Engineer: The target is DNA-directed RNA polymerase subunit Rpo11 from Candidatus Parvarchaeota: MMEIKVLEKEDSSIKFRVQGGTQSVLNLIKEEADSFDNVTFAGFVMEHPLEKSSIFVIKTDGKDAEKTLKKIIEKTESDLKEAKKELNALFK

The starting antibody Fv, numbered sequentially along each chain, is: VH: EVQLVESGGGLVQPGGSLRLSCAASGFDIKERPMHWVRQAPGKGLEWVASIYLRIETTSYADSVKGRFTISADTSKNTAYLQMNSLRAEDTAVYYCARLVKSKGGQPSEDYWGQGTLVTVSS VL: DIQMTQSPSSLSASVGDRVTITCRASQSNPNFFAWYQQKPGKAPKLLIYSATILQSGVPSRFSGSRSGTDFTLTISSLQPEDFATYYCQQTIYGRLTFGQGTKVEIK

Backbone model:
């Protein structure tokens, strides 16, 4: 089960720990974050290779880090939902 | 091919109103920030307003805040600048622009319209 | 608030000269810093973005550099087509700021 703990939250920066997540999920979120024009930094660091604990940081140009992170997550979910729909159409 | 076409400029009296349009093609305005930049005759470039639909954010230069409203109609792929309480110092060529993306590793290009002239004069 | 001071406001130069234009900003945001060229009656044309990256199709005689809050556009050997007005531009906190412009004229 993935657990998220906010470590720092500011108007233009959010830092949080992800416990139990996979590197693949974090990379999807990072790649989506990089598609947003107002994102100045998005990245994560694996705390240990064998642990499922990472620290993710997102920074924005405006005072909109929280709104932007929410939109990033929404877009990531939408992309996966679209992929599921296309695959289900192929395998009815 | 990306294109931006401004329209709606003209002559207007002080205190009047105009609405400028920026018709976009070749990309979805929902996905990228759109900007209005003006240039008074013989003067430099001045940013006016921006809209970024993806994060539902607008911003305005102090000189126009409260008088101008930026908006968009995604079904028409068109951005707008509603200009109210116009003043002589608002006289300028108004450009709409989609600026270069500063990050993401993809090829990035800047696109500007041809500009539309707004003249505020008695 | 955020301010940018571009200098000089104008300069006269000959073909072949090295030209340097500077912008000093109250805050540094090199990821959203650009240089533009504008000729009379035309929209601005992007030269440099992210402070140092040359836009595709722009001649290599143009270069951008940064030291702290000082940003510099250099034309290593001025050509006839380079006589124009140049602007720096920065985005900070969702607000765009242009420098005052530098008009480069033939001597």

Analyst: All structures and binding outcomes here are computer predictions, not measurements.

Engineer: What does the first trial, heavy-chain Tyr52His/light-chain Tyr93Asp, do?

Analyst: The pair is predicted to bind more tightly than the starting design and becomes the template. In CDR-H2, His52 still rests against target Asn38 but loses the tyrosine's packing and backbone hydrogen bond with target Asp37. In CDR-L3, Asp93 hydrogen-bonds to target Asp61 through its backbone, though it brings like charges together. These contacts don't explain the gain, and this trial cannot separate the substitutions.

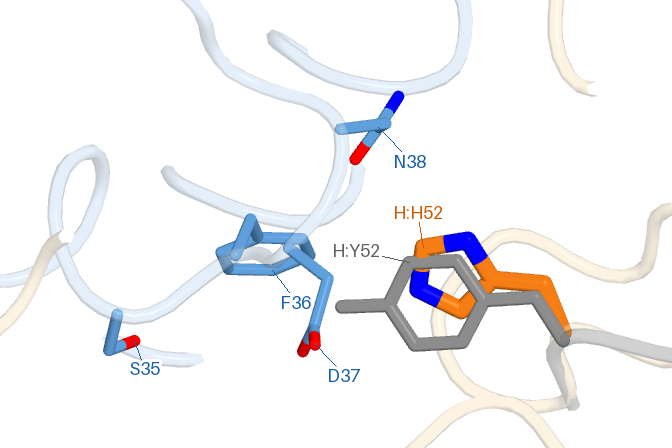
Heavy-chain Tyr52His near target Asp37 and Asn38, with the old side chain gray, the new one orange and target residues blue. In every panel, a dashed line is a polar contact in that particular model; the text goes by what most predictions agree on, which may be fewer bonds.

Engineer: What about heavy-chain Ile55Tyr?

Analyst: The calculation strongly disfavors it, and the template stays. Ile55, in CDR-H2, packs against target Phe36 and Thr68, bridging a loop and a helix. With tyrosine, no reliable binding arrangement emerges. A compact, branched hydrocarbon may fit this spot where a long aromatic ring cannot.

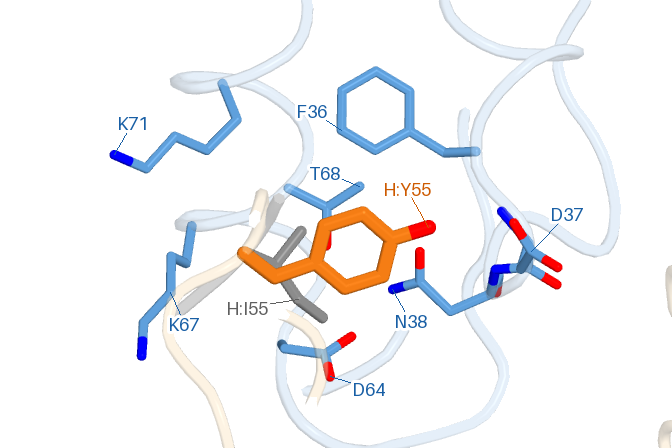
Heavy-chain Ile55Tyr laid onto the template's pose, near target Phe36 and Thr68.

Engineer: And heavy-chain Arg32Lys, in CDR-H1?

Analyst: It is predicted to bind more weakly, so arginine stays. Arg32 both packs against target Asp37 and forms a salt bridge with it. Lysine keeps the bridge but loses the packing, and a new hydrogen bond from heavy-chain Thr57 to target Lys67 doesn't compensate. Arginine's broad, flat tip probably offers something beyond charge.

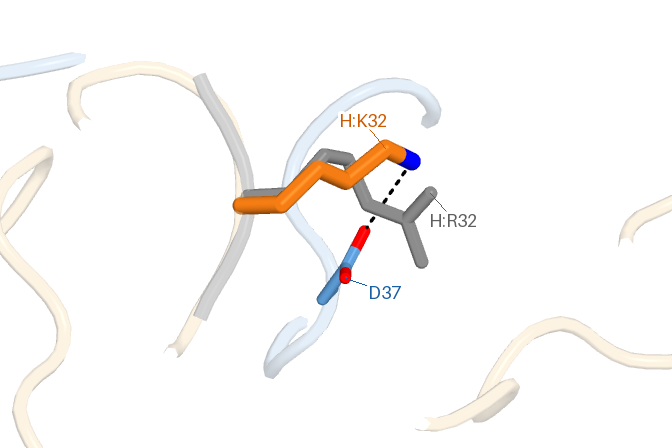
Heavy-chain Arg32Lys beside target Asp37.

Engineer: How does heavy-chain Glu31Ser/light-chain Thr91Asp fare?

Analyst: Predicted binding is much weaker, and both are dropped. Glu31 only grazes target Asp37, as Thr91 does target Asp61, yet the variant has no dependable pose. Another acid near Asp61 could be repelled, or either substitution could disturb its own loop, but neither can be singled out.

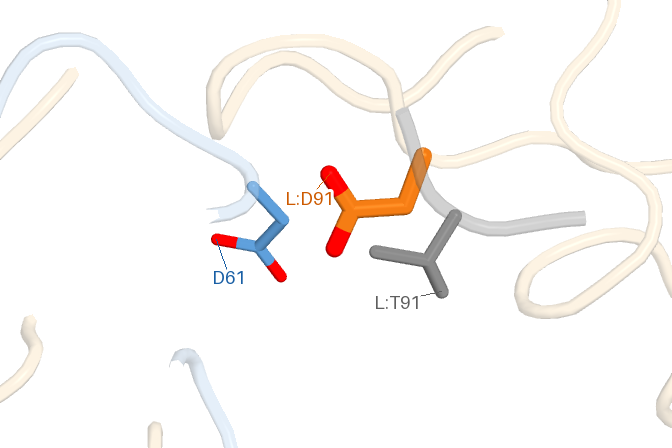
Light-chain Thr91Asp beside target Asp61.

Engineer: What happens with heavy-chain Ile55His?

Analyst: This is heavily disfavored by the calculation, leaving the template unchanged. The model can no longer place the antibody with confidence. Histidine is smaller than tyrosine, so bulk may not be the whole problem: both are flat rings with polar groups, apparently poor replacements for isoleucine against target Phe36 and Thr68.

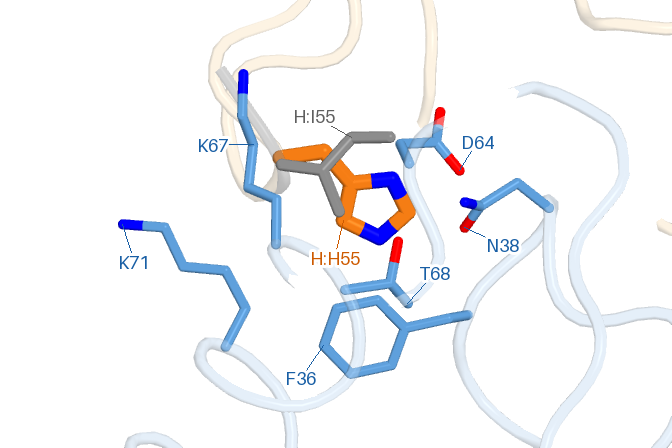
Heavy-chain Ile55His superimposed on the template's pose, near target Phe36 and Thr68.

Engineer: And heavy-chain Arg32Phe?

Analyst: It is predicted to bind far more weakly and is set aside. No trustworthy pose remains. Phenylalanine offers a flat surface but cannot form arginine's salt bridge with target Asp37. Together with the milder loss for lysine, this suggests that charge matters most here and shape adds to it.

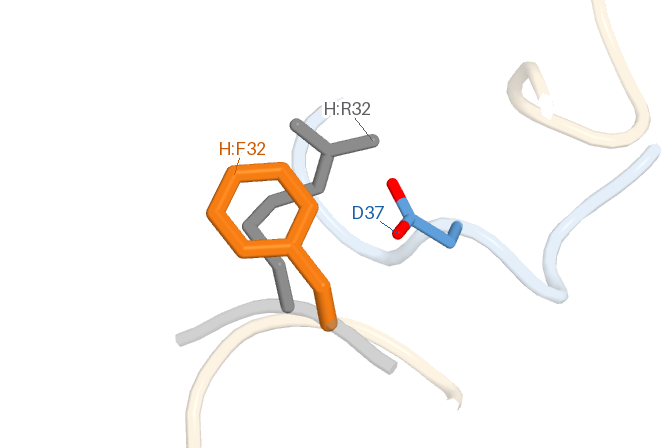
Heavy-chain Arg32Phe next to target Asp37.

Engineer: What does heavy-chain Thr57Gln do?

Analyst: Predicted binding is about the same, so the template keeps threonine. Either side chain only brushes target Asp64 and Lys67, as expected for a CDR-H2 position at the rim of the interface. Elsewhere, light-chain Asp93 no longer sits close to the charge of target Asp61, with no evident benefit.

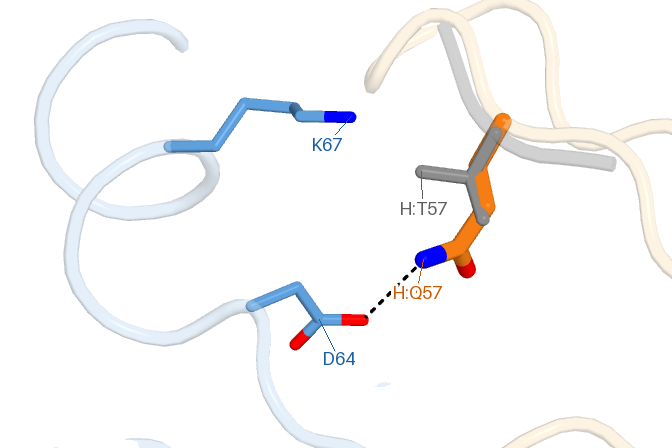
Heavy-chain Thr57Gln near target Asp64 and Lys67.

Engineer: How about light-chain Thr91Met/Gly94Arg?

Analyst: The calculation disfavors the pair, and neither is kept. Met91, like threonine, hardly meets target Asp61. Arg94 trades glycine's backbone hydrogen bond to Asp61 for salt bridges with target Asp61 and Asp64, while heavy-chain His52 loses its packing on target Asn38. The new charge pairs look attractive but may come at the cost of shifting the fit. Either substitution could be responsible.

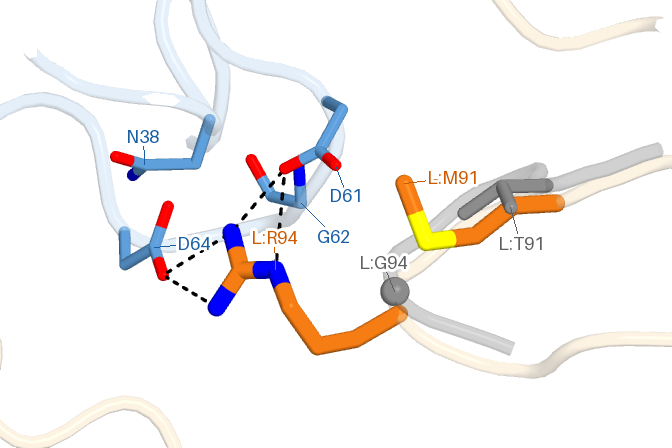
Light-chain Thr91Met/Gly94Arg with target Asn38, Asp61, Gly62 and Asp64.

Engineer: What comes of heavy-chain Arg54Ile?

Analyst: A large drop in binding is predicted, so Arg54 remains. From CDR-H2, it forms a salt bridge with target Glu32, hydrogen-bonds to the backbone and side chain of target Ser35, and leans on target Phe36. Isoleucine lacks the reach, charge and hydrogen-bond donors for this helix end, which probably explains why the pose becomes uncertain.

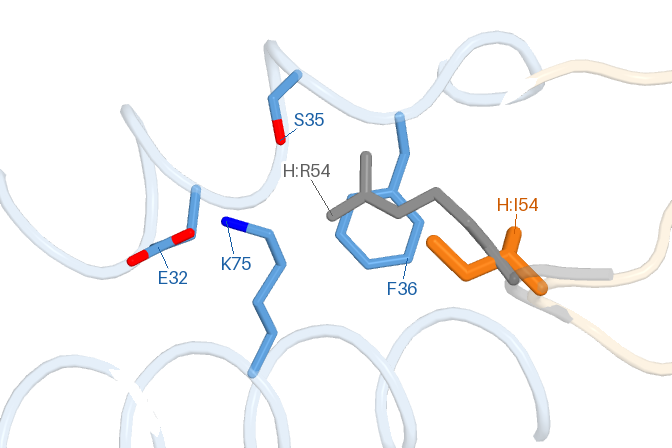
Heavy-chain Arg54Ile with target Glu32, Ser35 and Phe36.

Engineer: And light-chain Gly94Leu?

Analyst: This variant is predicted to bind more weakly, and glycine stays. The backbone hydrogen bond to target Asp61 disappears, with leucine making only glancing contact. Neighboring light-chain Asp93 now lies near the charge of target Asp64 instead of Asp61. Glycine may allow a backbone shape that larger residues disrupt, which would also fit the arginine variant.

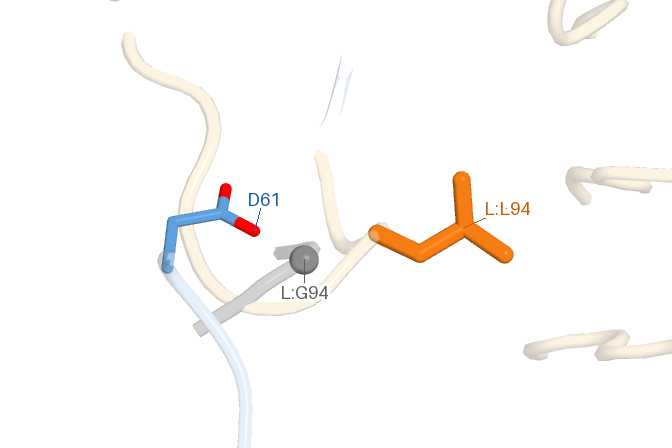
Light-chain Gly94Leu beside target Asp61.

Engineer: What about light-chain Ile92Val?

Analyst: The calculation shows essentially no difference, and the template stands. Both residues sit at the fringe of target Asp61. Valine keeps the branched, nonpolar character, and the lost carbon seems to contribute little to this part of CDR-L3.

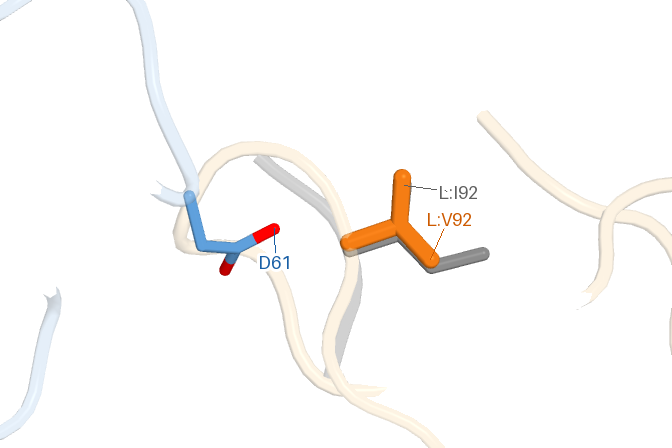
Light-chain Ile92Val near target Asp61.

Engineer: How does heavy-chain Ile55Asn/light-chain Gly94Asp turn out?

Analyst: It is strongly disfavored by the calculation and goes no further. There is no credible pose to inspect. Asparagine puts a polar amide where isoleucine packs against target Phe36 and Thr68, while aspartate adds an acid where glycine's backbone bonds to target Asp61. Both are plausible liabilities, but their effects cannot be separated.

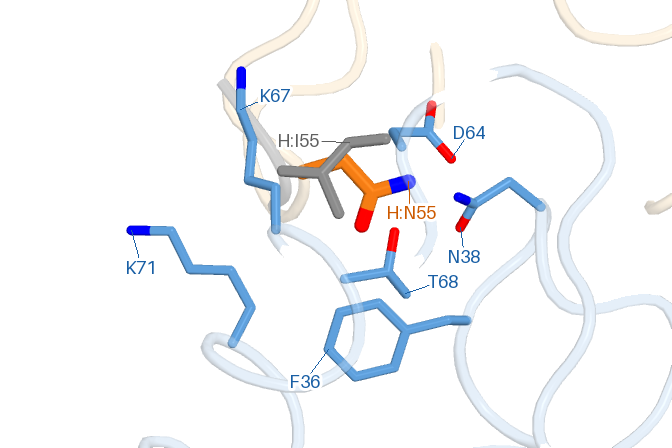
Heavy-chain Ile55Asn overlaid on the template's pose, near target Phe36 and Thr68.

Engineer: And heavy-chain His52Tyr?

Analyst: Tighter binding is predicted, making this the new template. Histidine packs only against target Asn38. The restored tyrosine also packs against target Asp37 and hydrogen-bonds to its backbone and side chain, probably thanks to its longer reach and hydroxyl. This suggests that the first trial's gain comes from light-chain Asp93, which is retained, despite the histidine.

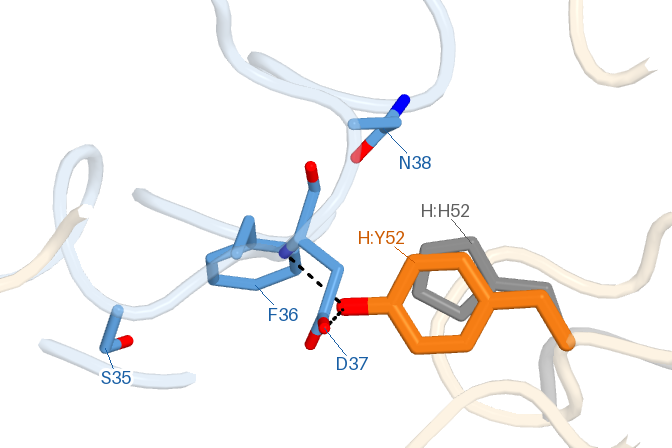
Heavy-chain His52Tyr with target Ser35, Phe36, Asp37 and Asn38.

Engineer: What does heavy-chain Pro33Tyr/Lys101His do?

Analyst: It is predicted to bind about as tightly as the template and is not adopted. In CDR-H1, Tyr33 keeps proline's packing on target Asp37, adds a hydrogen bond to it through its own backbone, and reaches target Asn38. In CDR-H3, His101 still packs against Asp37 but loses lysine's hydrogen bond to the backbone of target Ser35.

Some packing appears elsewhere, but heavy-chain Tyr52 loses its bond to the Asp37 side chain, and light-chain Phe32 leaves target Thr40 and Asp61. Gains and losses seem to cancel.

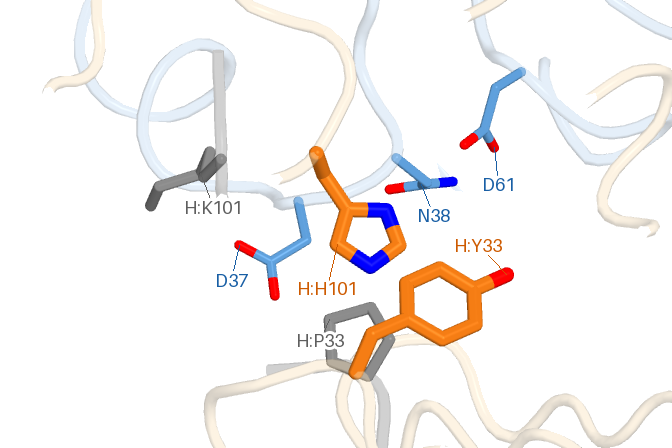
Heavy-chain Pro33Tyr/Lys101His near target Asp37, Asn38 and Asp61, with the old binder laid onto the new pose.

Engineer: And heavy-chain Pro33Lys/Gln106Tyr?

Analyst: The calculation neither favors nor disfavors it appreciably, so the template holds. Lys33 keeps the packing on target Asp37 and bonds to it through the backbone NH that proline lacks, without forming a salt bridge. Tyr106, in CDR-H3, just grazes target Asp34, where glutamine has no steady contact. Heavy-chain Tyr52 again loses its bond to the Asp37 side chain, so the new bond may merely replace an old one.

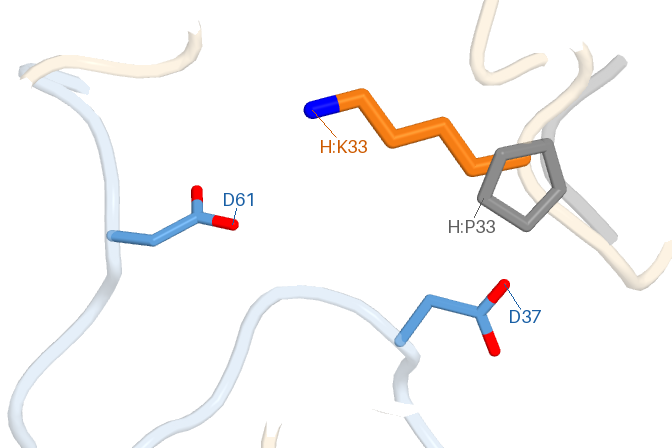
Heavy-chain Pro33Lys, with target Asp37 and Asp61 drawn.

Engineer: Which design comes out best overall?

Analyst: The template produced by heavy-chain His52Tyr: VH: EVQLVESGGGLVQPGGSLRLSCAASGFDIKERPMHWVRQAPGKGLEWVASIYLRIETTSYADSVKGRFTISADTSKNTAYLQMNSLRAEDTAVYYCARLVKSKGGQPSEDYWGQGTLVTVSS VL: DIQMTQSPSSLSASVGDRVTITCRASQSNPNFFAWYQQKPGKAPKLLIYSATILQSGVPSRFSGSRSGTDFTLTISSLQPEDFATYYCQQTIDGRLTFGQGTKVEIK

It differs from the start only by light-chain Tyr93Asp, yet is predicted to bind much more tightly, with moderate confidence in the interface. Asp93 packs against target Gly62 and bonds through its backbone to target Asp61. With their like charges so close, the contacts don't fully explain the gain.

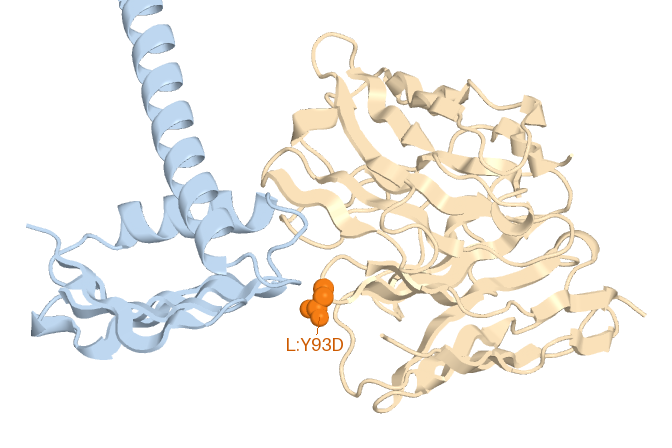
The final complex, with the target pale blue, the binder pale orange and the side chain that differs from the start as orange spheres.

Engineer: What does this target want from a binder?

Analyst: The predictions favor a heavy chain that surrounds the target's Asp37 loop: Arg32 for charge and packing, Tyr52 for packing and hydrogen bonds, Arg54 to reach target Glu32 and Ser35, and nonpolar Ile55 against target Phe36 and Thr68. Heavy-chain Glu56 and Lys103 form salt bridges with target Lys71 and Asp34, respectively, though neither is varied here. Beside target Asp61, the calculation prefers aspartate to tyrosine at light-chain 93, and glycine at light-chain 94.

Heavy-chain 57 and light-chain 92 tolerate the modest changes tried, and heavy-chain 33 accepts larger residues in paired substitutions, all without predicted gain. The predictions argue against replacing either heavy-chain arginine, putting polar rings at heavy-chain 55, or adding bulk at light-chain 94, and they show that extra salt bridges need not make a better design.